The target is an ACT domain-containing protein from a Rhodospirillaceae bacterium.

Target sequence: MSARTETSQTTEQTDPSAFPEAASHYFQIQTVADPSALSRVMELFAQRSLLPVEVSCKHVCHADGDDLHIHIAINDLCPNIAANLAARMRNIVPVTRVVLEPAEG

Starting nanobody (VHH), numbered sequentially along the chain: QVQLQESGGGLVQAGGSLRLSCAGSGRLTDNYLIAWFRQAPGKEREFVSSIELRLGYTVYRDSVKGRFTIARDNAANAVYLQMNSLKPEDTAVYYCAALSSSSGKVYWGQGTQVTVSS

Here is the predicted structure of the unmutated complex.
Amino acid sequence: MSARTETSQTTEQTDPSAFPEAASHYFQIQTVADPSALSRVMELFAQRSLLPVEVSCKHVCHADGDDLHIHIAINDLCPNIAANLAARMRNIVPVTRVVLEPAEG
Amino acid sequence: QVQLQESGGGLVQAGGSLRLSCAGSGRLTDNYLIAWFRQAPGKEREFVSSIELRLGYTVYRDSVKGRFTIARDNAANAVYLQMNSLKPEDTAVYYCAALSSSSGKVYWGQGTQVTVSS
Repeated sequence: MSARTETSQTTEQTDPSAFPEAASHYFQIQTVADPSALSRVMELFAQRSLLPVEVSCKHVCHADGDDLHIHIAINDLCPNIAANLAARMRNIVPVTRVVLEPAEG
Repeated sequence: QVQLQESGGGLVQAGGSLRLSCAGSGRLTDNYLIAWFRQAPGKEREFVSSIELRLGYTVYRDSVKGRFTIARDNAANAVYLQMNSLKPEDTAVYYCAALSSSSGKVYWGQGTQVTVSS
């Protein structure tokens, strides 16, 4: 519908970037070790023009299969957007687990 | 080009078993990762299990470990999900998905309903 241009009642003030709701978020992501896993996760940030402050990816090898552990830290993100990103990550085929900190409400 | 079709869903009593099958219209070659997801009413879709077809590695969501088994059936050009000790919380539409490592394309099935009654 109508976009977010209408914020009729703010208690003063407030634009979304001024709210305490915009905060640092941390994603802990586990995937099967498919070559496309990291890039599919990162594309979600690129599509929203979001730039994480830290990305790490560790390839964990063991005898009955490999997985990737991906950690992403990002500042100045609204919790609604963080939750949406986590939900989209969970629908990426190689992604097996996503934990968002602070926790989704 | 692969079209996926799930089958094997239905109504079952708690403690019962069902076997879901994900069949491909085109050949499911070793470069595919096959995954099962599920979505209960009013909830987000969630990962259940996956199998990497080249090496046979499997992953399970913690809540289904020991109860569900994913495996390839080469004769049927399919992957199945054996679901044992079913609980009401396993009730959901179950979707199969395939990711081709060679093309990067992802294909989704239409879903099959699993209902576990107490």

All structures and binding effects described here are computed predictions, and none has been measured.

## Trial 1: Val59 to Leu

The starting design is the first reference, against which a replacement is judged. Its Val59, in CDR2, rests against Thr96 on a strand of the target. Replacing it with Leu has a strongly negative predicted effect, and the reference is unchanged.

The variant cannot be placed on the target with confidence, so it has no contacts to interpret. Leu is longer than Val and branches farther from the backbone, which may be a poor fit beside Thr96.

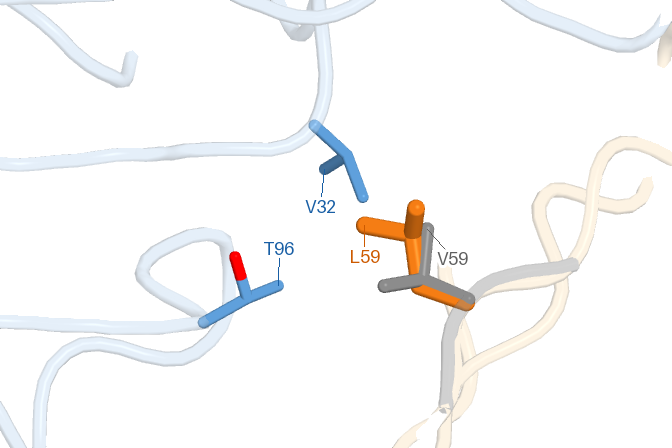
Val59 to Leu laid onto the earlier pose near target Val32 and Thr96, with the old side chain gray, the new one orange and target residues blue. The close-ups each come from a single predicted structure, whose polar contacts are dashed; the text follows the consensus of the predictions, so the two can differ.

## Trial 2: Ser101 to Asp

Ser101, in the binder's CDR3, forms a hydrogen bond with target Asp34. With Asp in its place, predicted affinity decreases sharply, so Ser stays.

No reliable binding arrangement emerges. A plausible reason is that a small hydrogen-bond donor gives way to a larger group that normally only accepts hydrogen bonds and carries the same negative charge as Asp34.

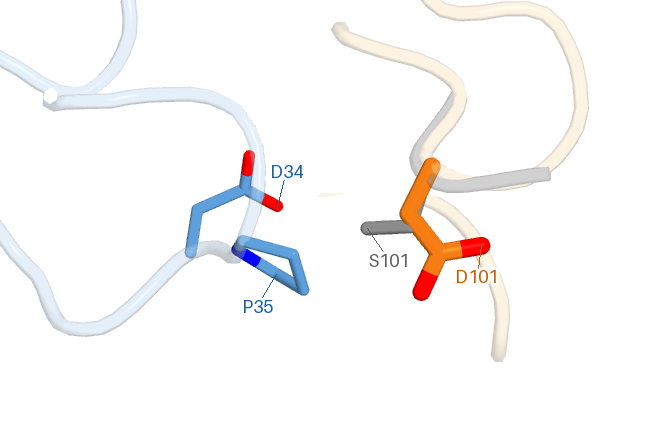
Ser101 to Asp laid onto the earlier pose, with target Asp34 and Pro35.

## Trial 3: Leu33 to Ile

Leu33, in CDR1, lies against the target's nonpolar Val32 and Pro94. Changing it to Ile brings a large predicted loss and is not carried forward.

The position of the bound variant is uncertain. Ile matches Leu in size and hydrophobicity but branches at the beta carbon, next to the backbone, so this site probably depends on shape.

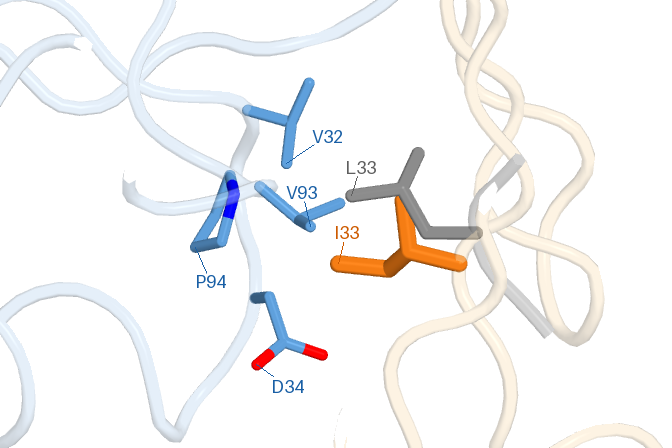
Leu33 to Ile, with target Val32, Asp34, Val93 and Pro94.

## Trial 4: Leu33 to Ser

The same binder leucine, with its contacts to target Val32 and Pro94, now becomes Ser. This is predicted to impair binding severely, and the reference keeps Leu.

Again there is no dependable model of the complex. Ser is short and polar, and would likely leave uncovered the nonpolar surface that Leu buries.

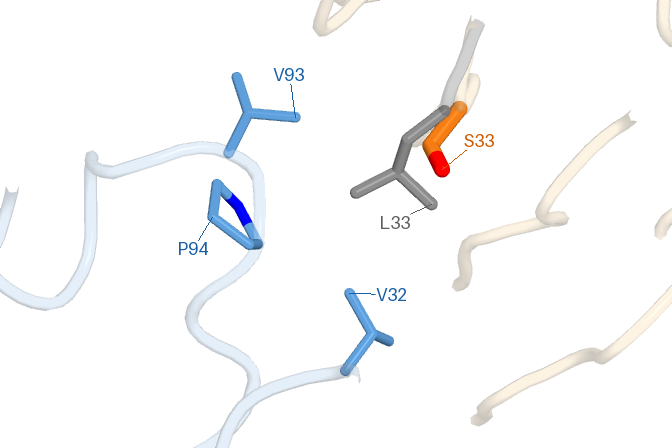
Leu33 to Ser laid onto the earlier pose, with target Val32, Val93 and Pro94.

## Trial 5: Val106 to Thr

Val106, in CDR3, only grazes target Arg40 and Val93. When it is replaced with Thr, predicted affinity increases, and this variant becomes the reference.

Thr106 forms a hydrogen bond with Arg40 and sits against Val93. Thr has nearly the shape of Val, with a hydroxyl in place of one methyl group. A small, less hydrophobic residue may suit this boundary between a charged helix residue and a nonpolar loop residue, although the hydrogen bond itself need not be the cause.

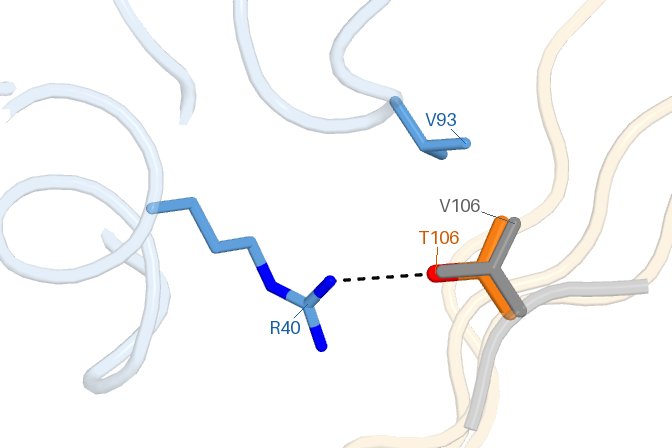
Val106 to Thr, with target Arg40 and Val93.

## Trial 6: Ser101 to Asn

In the new reference, binder Ser101 makes only marginal contact with target Asp34. Replacing it with Asn gives a large predicted loss, and Ser is retained.

The model finds no convincing placement for the variant. Asn is neutral and can donate hydrogen bonds, so charge repulsion cannot explain both this result and the one for Asp. Their shared extra bulk, or its effect on the CDR3 loop, is a likelier common cause.

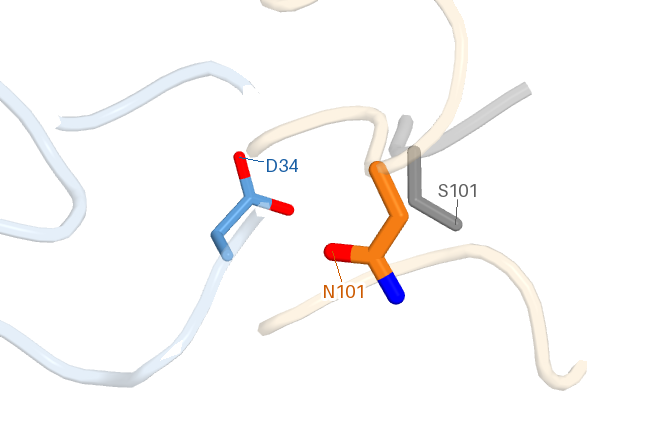
Ser101 to Asn laid onto the earlier pose, with target Asp34.

## Trial 7: Leu33 to Ile

Ile is tried at binder position 33 with Thr106 now present, while Leu33 still contacts target Val32 and Pro94. The predicted effect is strongly negative, leaving the reference as it is.

The bound arrangement is once more unresolved. Seeing this in both backgrounds supports the inference that the branching of Leu matters.

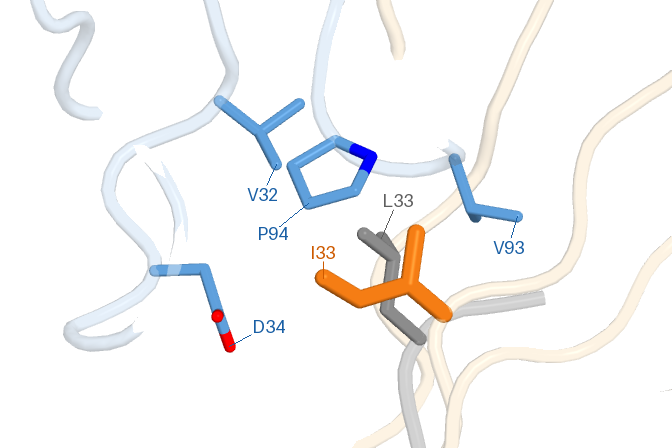
Leu33 to Ile in the Thr106 background, with target Val32, Asp34, Val93 and Pro94.

## Trial 8: Gly104 to Pro

Gly104, in CDR3, hydrogen-bonds to target Arg40 through its backbone. Pro here is predicted to impair binding greatly and is not kept.

No trustworthy complex results. Gly can adopt backbone angles that other residues cannot, whereas the Pro ring restricts the backbone and removes its amide hydrogen. The loop may no longer take the shape that meets Arg40.

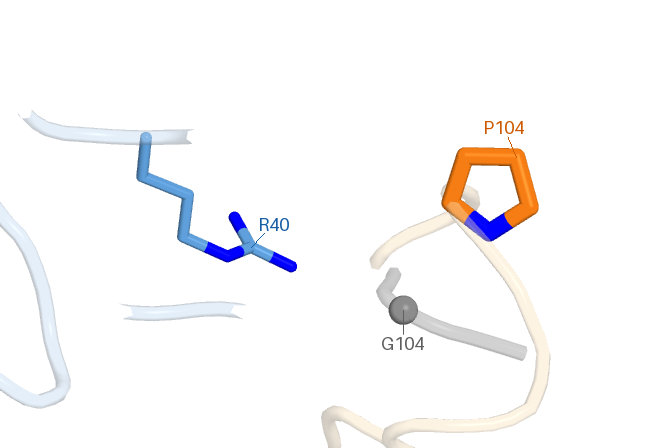
Gly104 to Pro, with target Arg40.

## Trial 9: Leu33 to Tyr

Binder Leu33, seated against target Val32 and Pro94, is replaced with Tyr. Predicted affinity decreases steeply, and Leu remains.

This variant also lacks a credible placement, perhaps because the aromatic ring is too large. With smaller, larger and differently branched side chains all faring poorly, the site appears closely fitted to Leu.

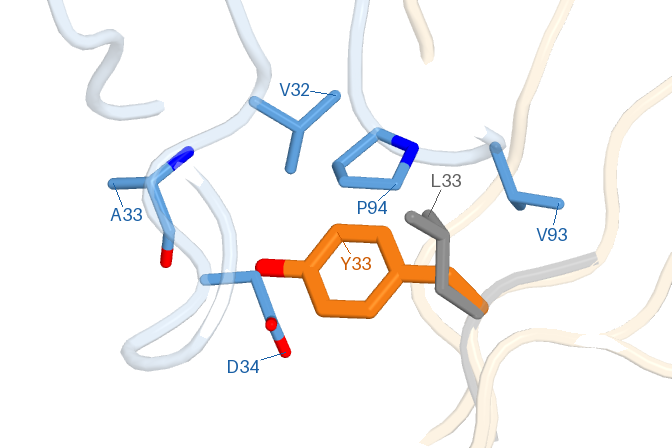
Leu33 to Tyr laid onto the earlier pose, with target Val32, Ala33, Asp34, Val93 and Pro94.

## Trial 10: Leu99 to Ile

Leu99, in CDR3, lies against target Asp34, Val93 and Pro94. Its replacement with Ile produces a large predicted loss, so the reference stands.

The model cannot settle how this variant would sit. As at position 33, moving the branch toward the backbone may spoil a close fit to the target loop.

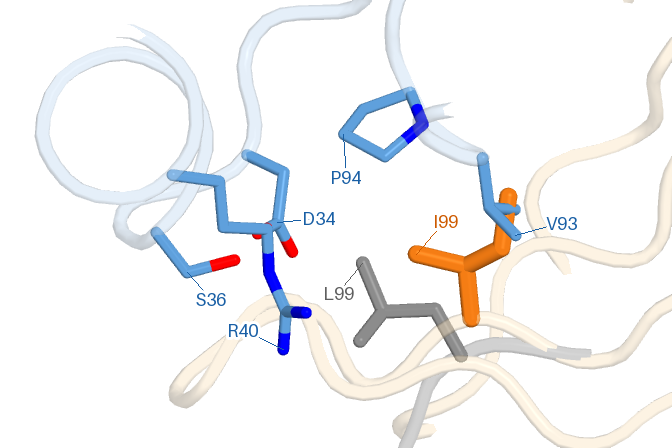
Leu99 to Ile laid onto the earlier pose, with target Asp34, Ser36, Arg40, Val93 and Pro94.

## Trial 11: Thr106 to Arg

Binder Thr106 hydrogen-bonds to target Arg40 and contacts Val93. With Arg at this position, the predicted effect is strongly negative, and Thr stays.

There is no reliable bound structure to inspect. A long, positively charged side chain could both crowd the site and repel the target's Arg40.

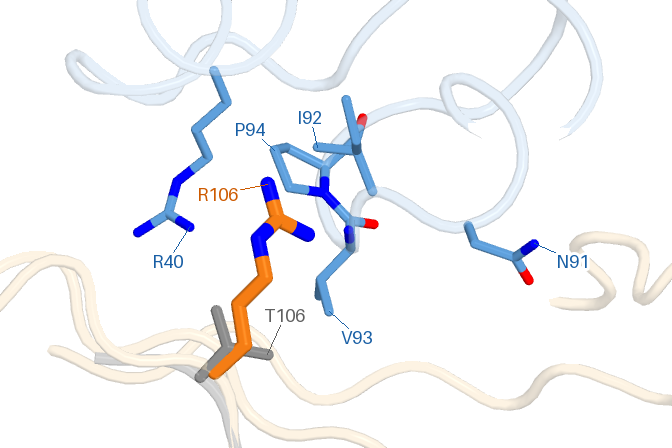
Thr106 to Arg laid onto the earlier pose, with target Arg40, Asn91, Ile92, Val93 and Pro94.

## Trial 12: Lys105 to Asn

Lys105, in CDR3, just brushes target Arg40. Changing it to Asn is predicted to improve binding, and the new reference carries both Asn105 and Thr106.

Asn105 makes the same faint contact, so the contacts do not explain the gain. An indirect effect on the loop is possible.

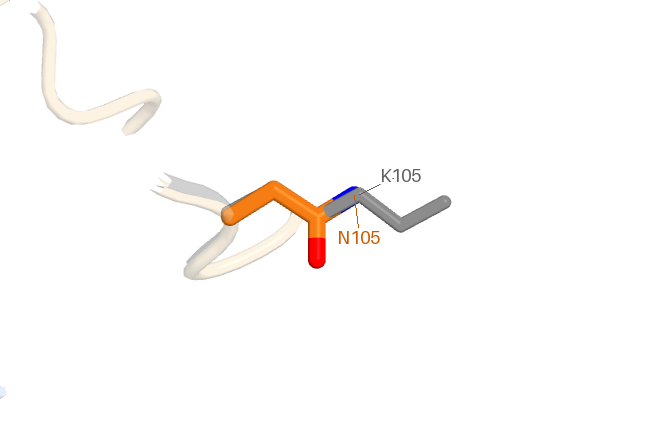
Lys105 to Asn, with no target residue close enough to be drawn.

## Trial 13: Glu52 to Lys

Glu52, in CDR2, has no persistent contact with the target. Replacing it with Lys yields a predicted gain, and Lys52 joins Asn105 and Thr106 in the reference.

Lys52 forms a hydrogen bond with the backbone of target Ala33. Elsewhere, binder Tyr57 now rests against and hydrogen-bonds to target Asp67, and binder Ser101 recovers its hydrogen bond to Asp34. The Lys amine can donate to a backbone carbonyl, which a Glu carboxylate cannot. The charge reversal probably also suits this acidic part of the target, which includes Asp34 and Asp66.

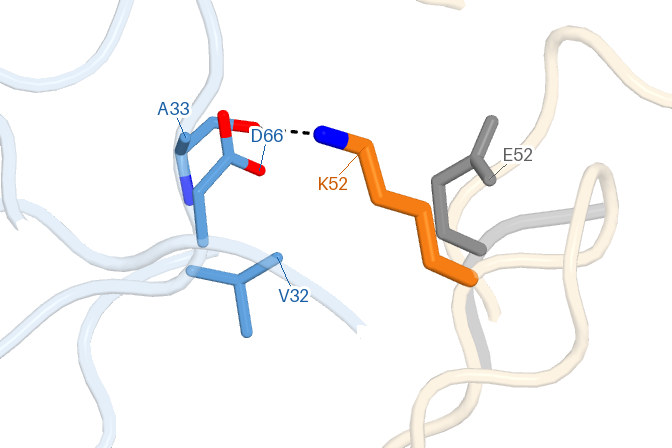
Glu52 to Lys, with target Val32, Ala33 and Asp66.

## Trial 14: Asn105 to Arg

In this reference, binder Asn105 makes no lasting contact with the target. Replacement with Arg leaves predicted affinity essentially unchanged, and Asn is kept.

Arg105 only skims target Arg40. Since a positive charge is tolerated here, the earlier predicted gain from replacing Lys is hard to attribute simply to removing charge.

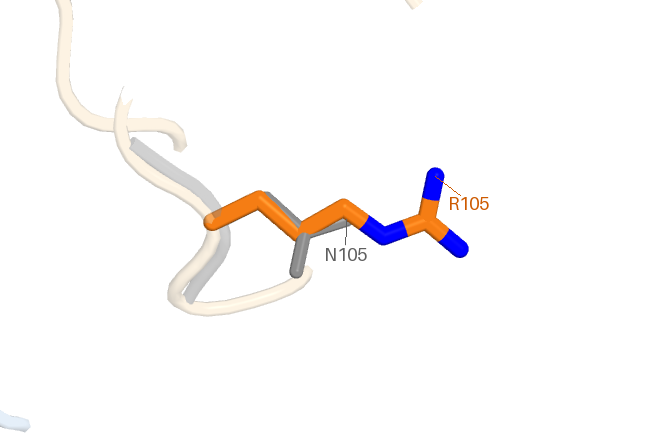
Asn105 to Arg, with no target residue near enough to be drawn.

## Trial 15: Leu99 to Phe

Binder Leu99, still against target Asp34, Val93 and Pro94, becomes Phe. The result is a predicted loss, and the reference keeps Leu.

Phe99 touches the same target residues, but binder Thr106 loses its contact with Val93. The larger ring seems to be accommodated at the expense of neighboring packing.

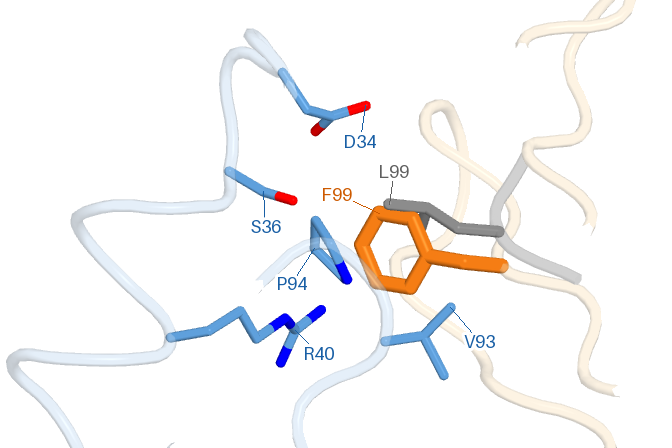
Leu99 to Phe, with target Asp34, Ser36, Arg40, Val93 and Pro94.

## Trial 16: Leu99 to Ile

Ile is tried at binder position 99 with Lys52 and Asn105 now present, replacing the Leu that contacts target Asp34, Val93 and Pro94. Predicted affinity decreases sharply, and the replacement is dropped.

This time contacts can be read. Ile99 retains Val93 and Pro94 but trades Asp34 for Arg40, and binder Thr106 regains a hydrogen bond to Arg40. Farther away, binder Glu44 leaves target Ala87, and binder Tyr57 loses both its packing and its hydrogen bond with Asp67. The altered branching may shift the whole nanobody, at a cost that the local hydrogen bond does not offset.

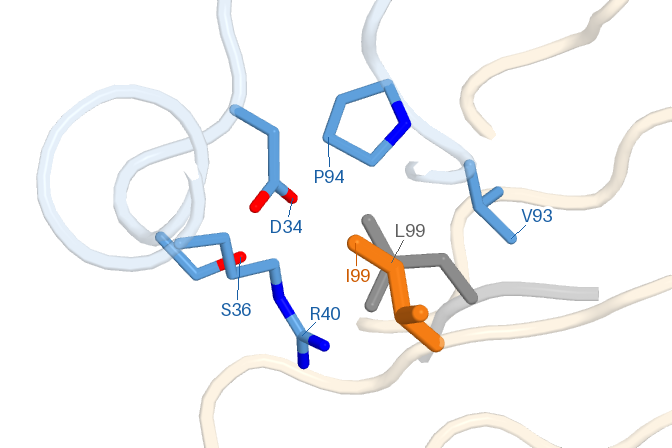
Leu99 to Ile in the Lys52, Asn105 and Thr106 background, with target Asp34, Ser36, Arg40, Val93 and Pro94.

## Trial 17: Thr106 to Ala

In the reference, binder Thr106 contacts target Val93 but no longer hydrogen-bonds to Arg40. Replacing it with Ala has a roughly neutral predicted effect, so Thr remains.

Ala106 is only loosely in touch with Arg40 and Val93. The hydroxyl therefore seems dispensable in this background. Taken together, the results for Val, Thr, Arg and Ala suggest a preference for a small side chain that is not strongly hydrophobic.

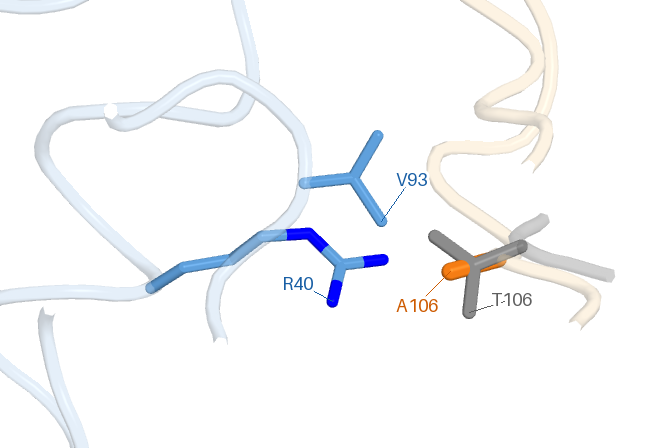
Thr106 to Ala, with target Arg40 and Val93.

## The resulting design and what the target favors

The best design overall is the reference from trial 13, carrying Glu52 to Lys, Lys105 to Asn and Val106 to Thr. It shows a large predicted gain over the start, and its interface is modelled with confidence.

Final sequence: QVQLQESGGGLVQAGGSLRLSCAGSGRLTDNYLIAWFRQAPGKEREFVSSIKLRLGYTVYRDSVKGRFTIARDNAANAVYLQMNSLKPEDTAVYYCAALSSSSGNTYWGQGTQVTVSS

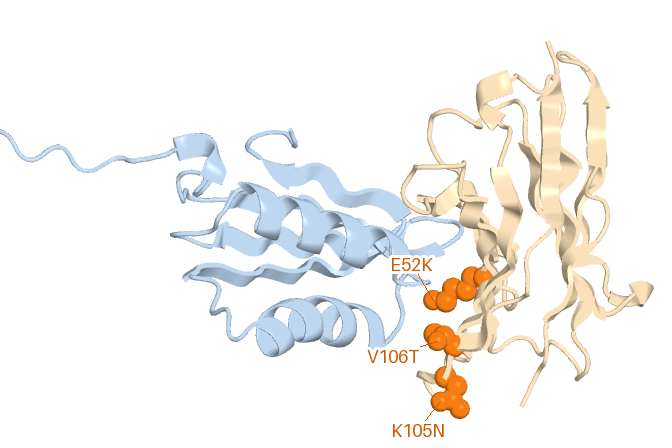
The whole final complex, with the target pale blue, the binder pale orange and the side chains that differ from the start as orange spheres.

The predictions favor close nonpolar packing around target Val32, Val93 and Pro94. Binder positions 33 and 99 both prefer Leu to every alternative tried, and Phe37, Ala97, Thr106 and Trp108 also surround Val93. Beside target Thr96, which binder Phe47 also contacts, position 59 prefers Val to Leu.

Around this core, the predictions favor a small hydrogen-bond donor, Ser, at binder position 101 for target Asp34, and Lys at 52 to reach the backbone of Ala33. Near target Arg40, they favor Gly over Pro at 104 and a small residue such as Thr or Ala at 106, while 105 accepts Asn or Arg. Binder Arg45 hydrogen-bonds to target Asn91, Tyr57 hydrogen-bonds to Asp67, and Asp62 forms a salt bridge with Arg97, though these positions are never varied and their importance is untested.

The predictions argue against added bulk at binder positions 33, 59, 99 and 101, a small polar residue at 33, and Arg at 106. They also warn against assuming that similar side chains are interchangeable: in this closely fitted core, even Leu to Ile brings a large predicted loss.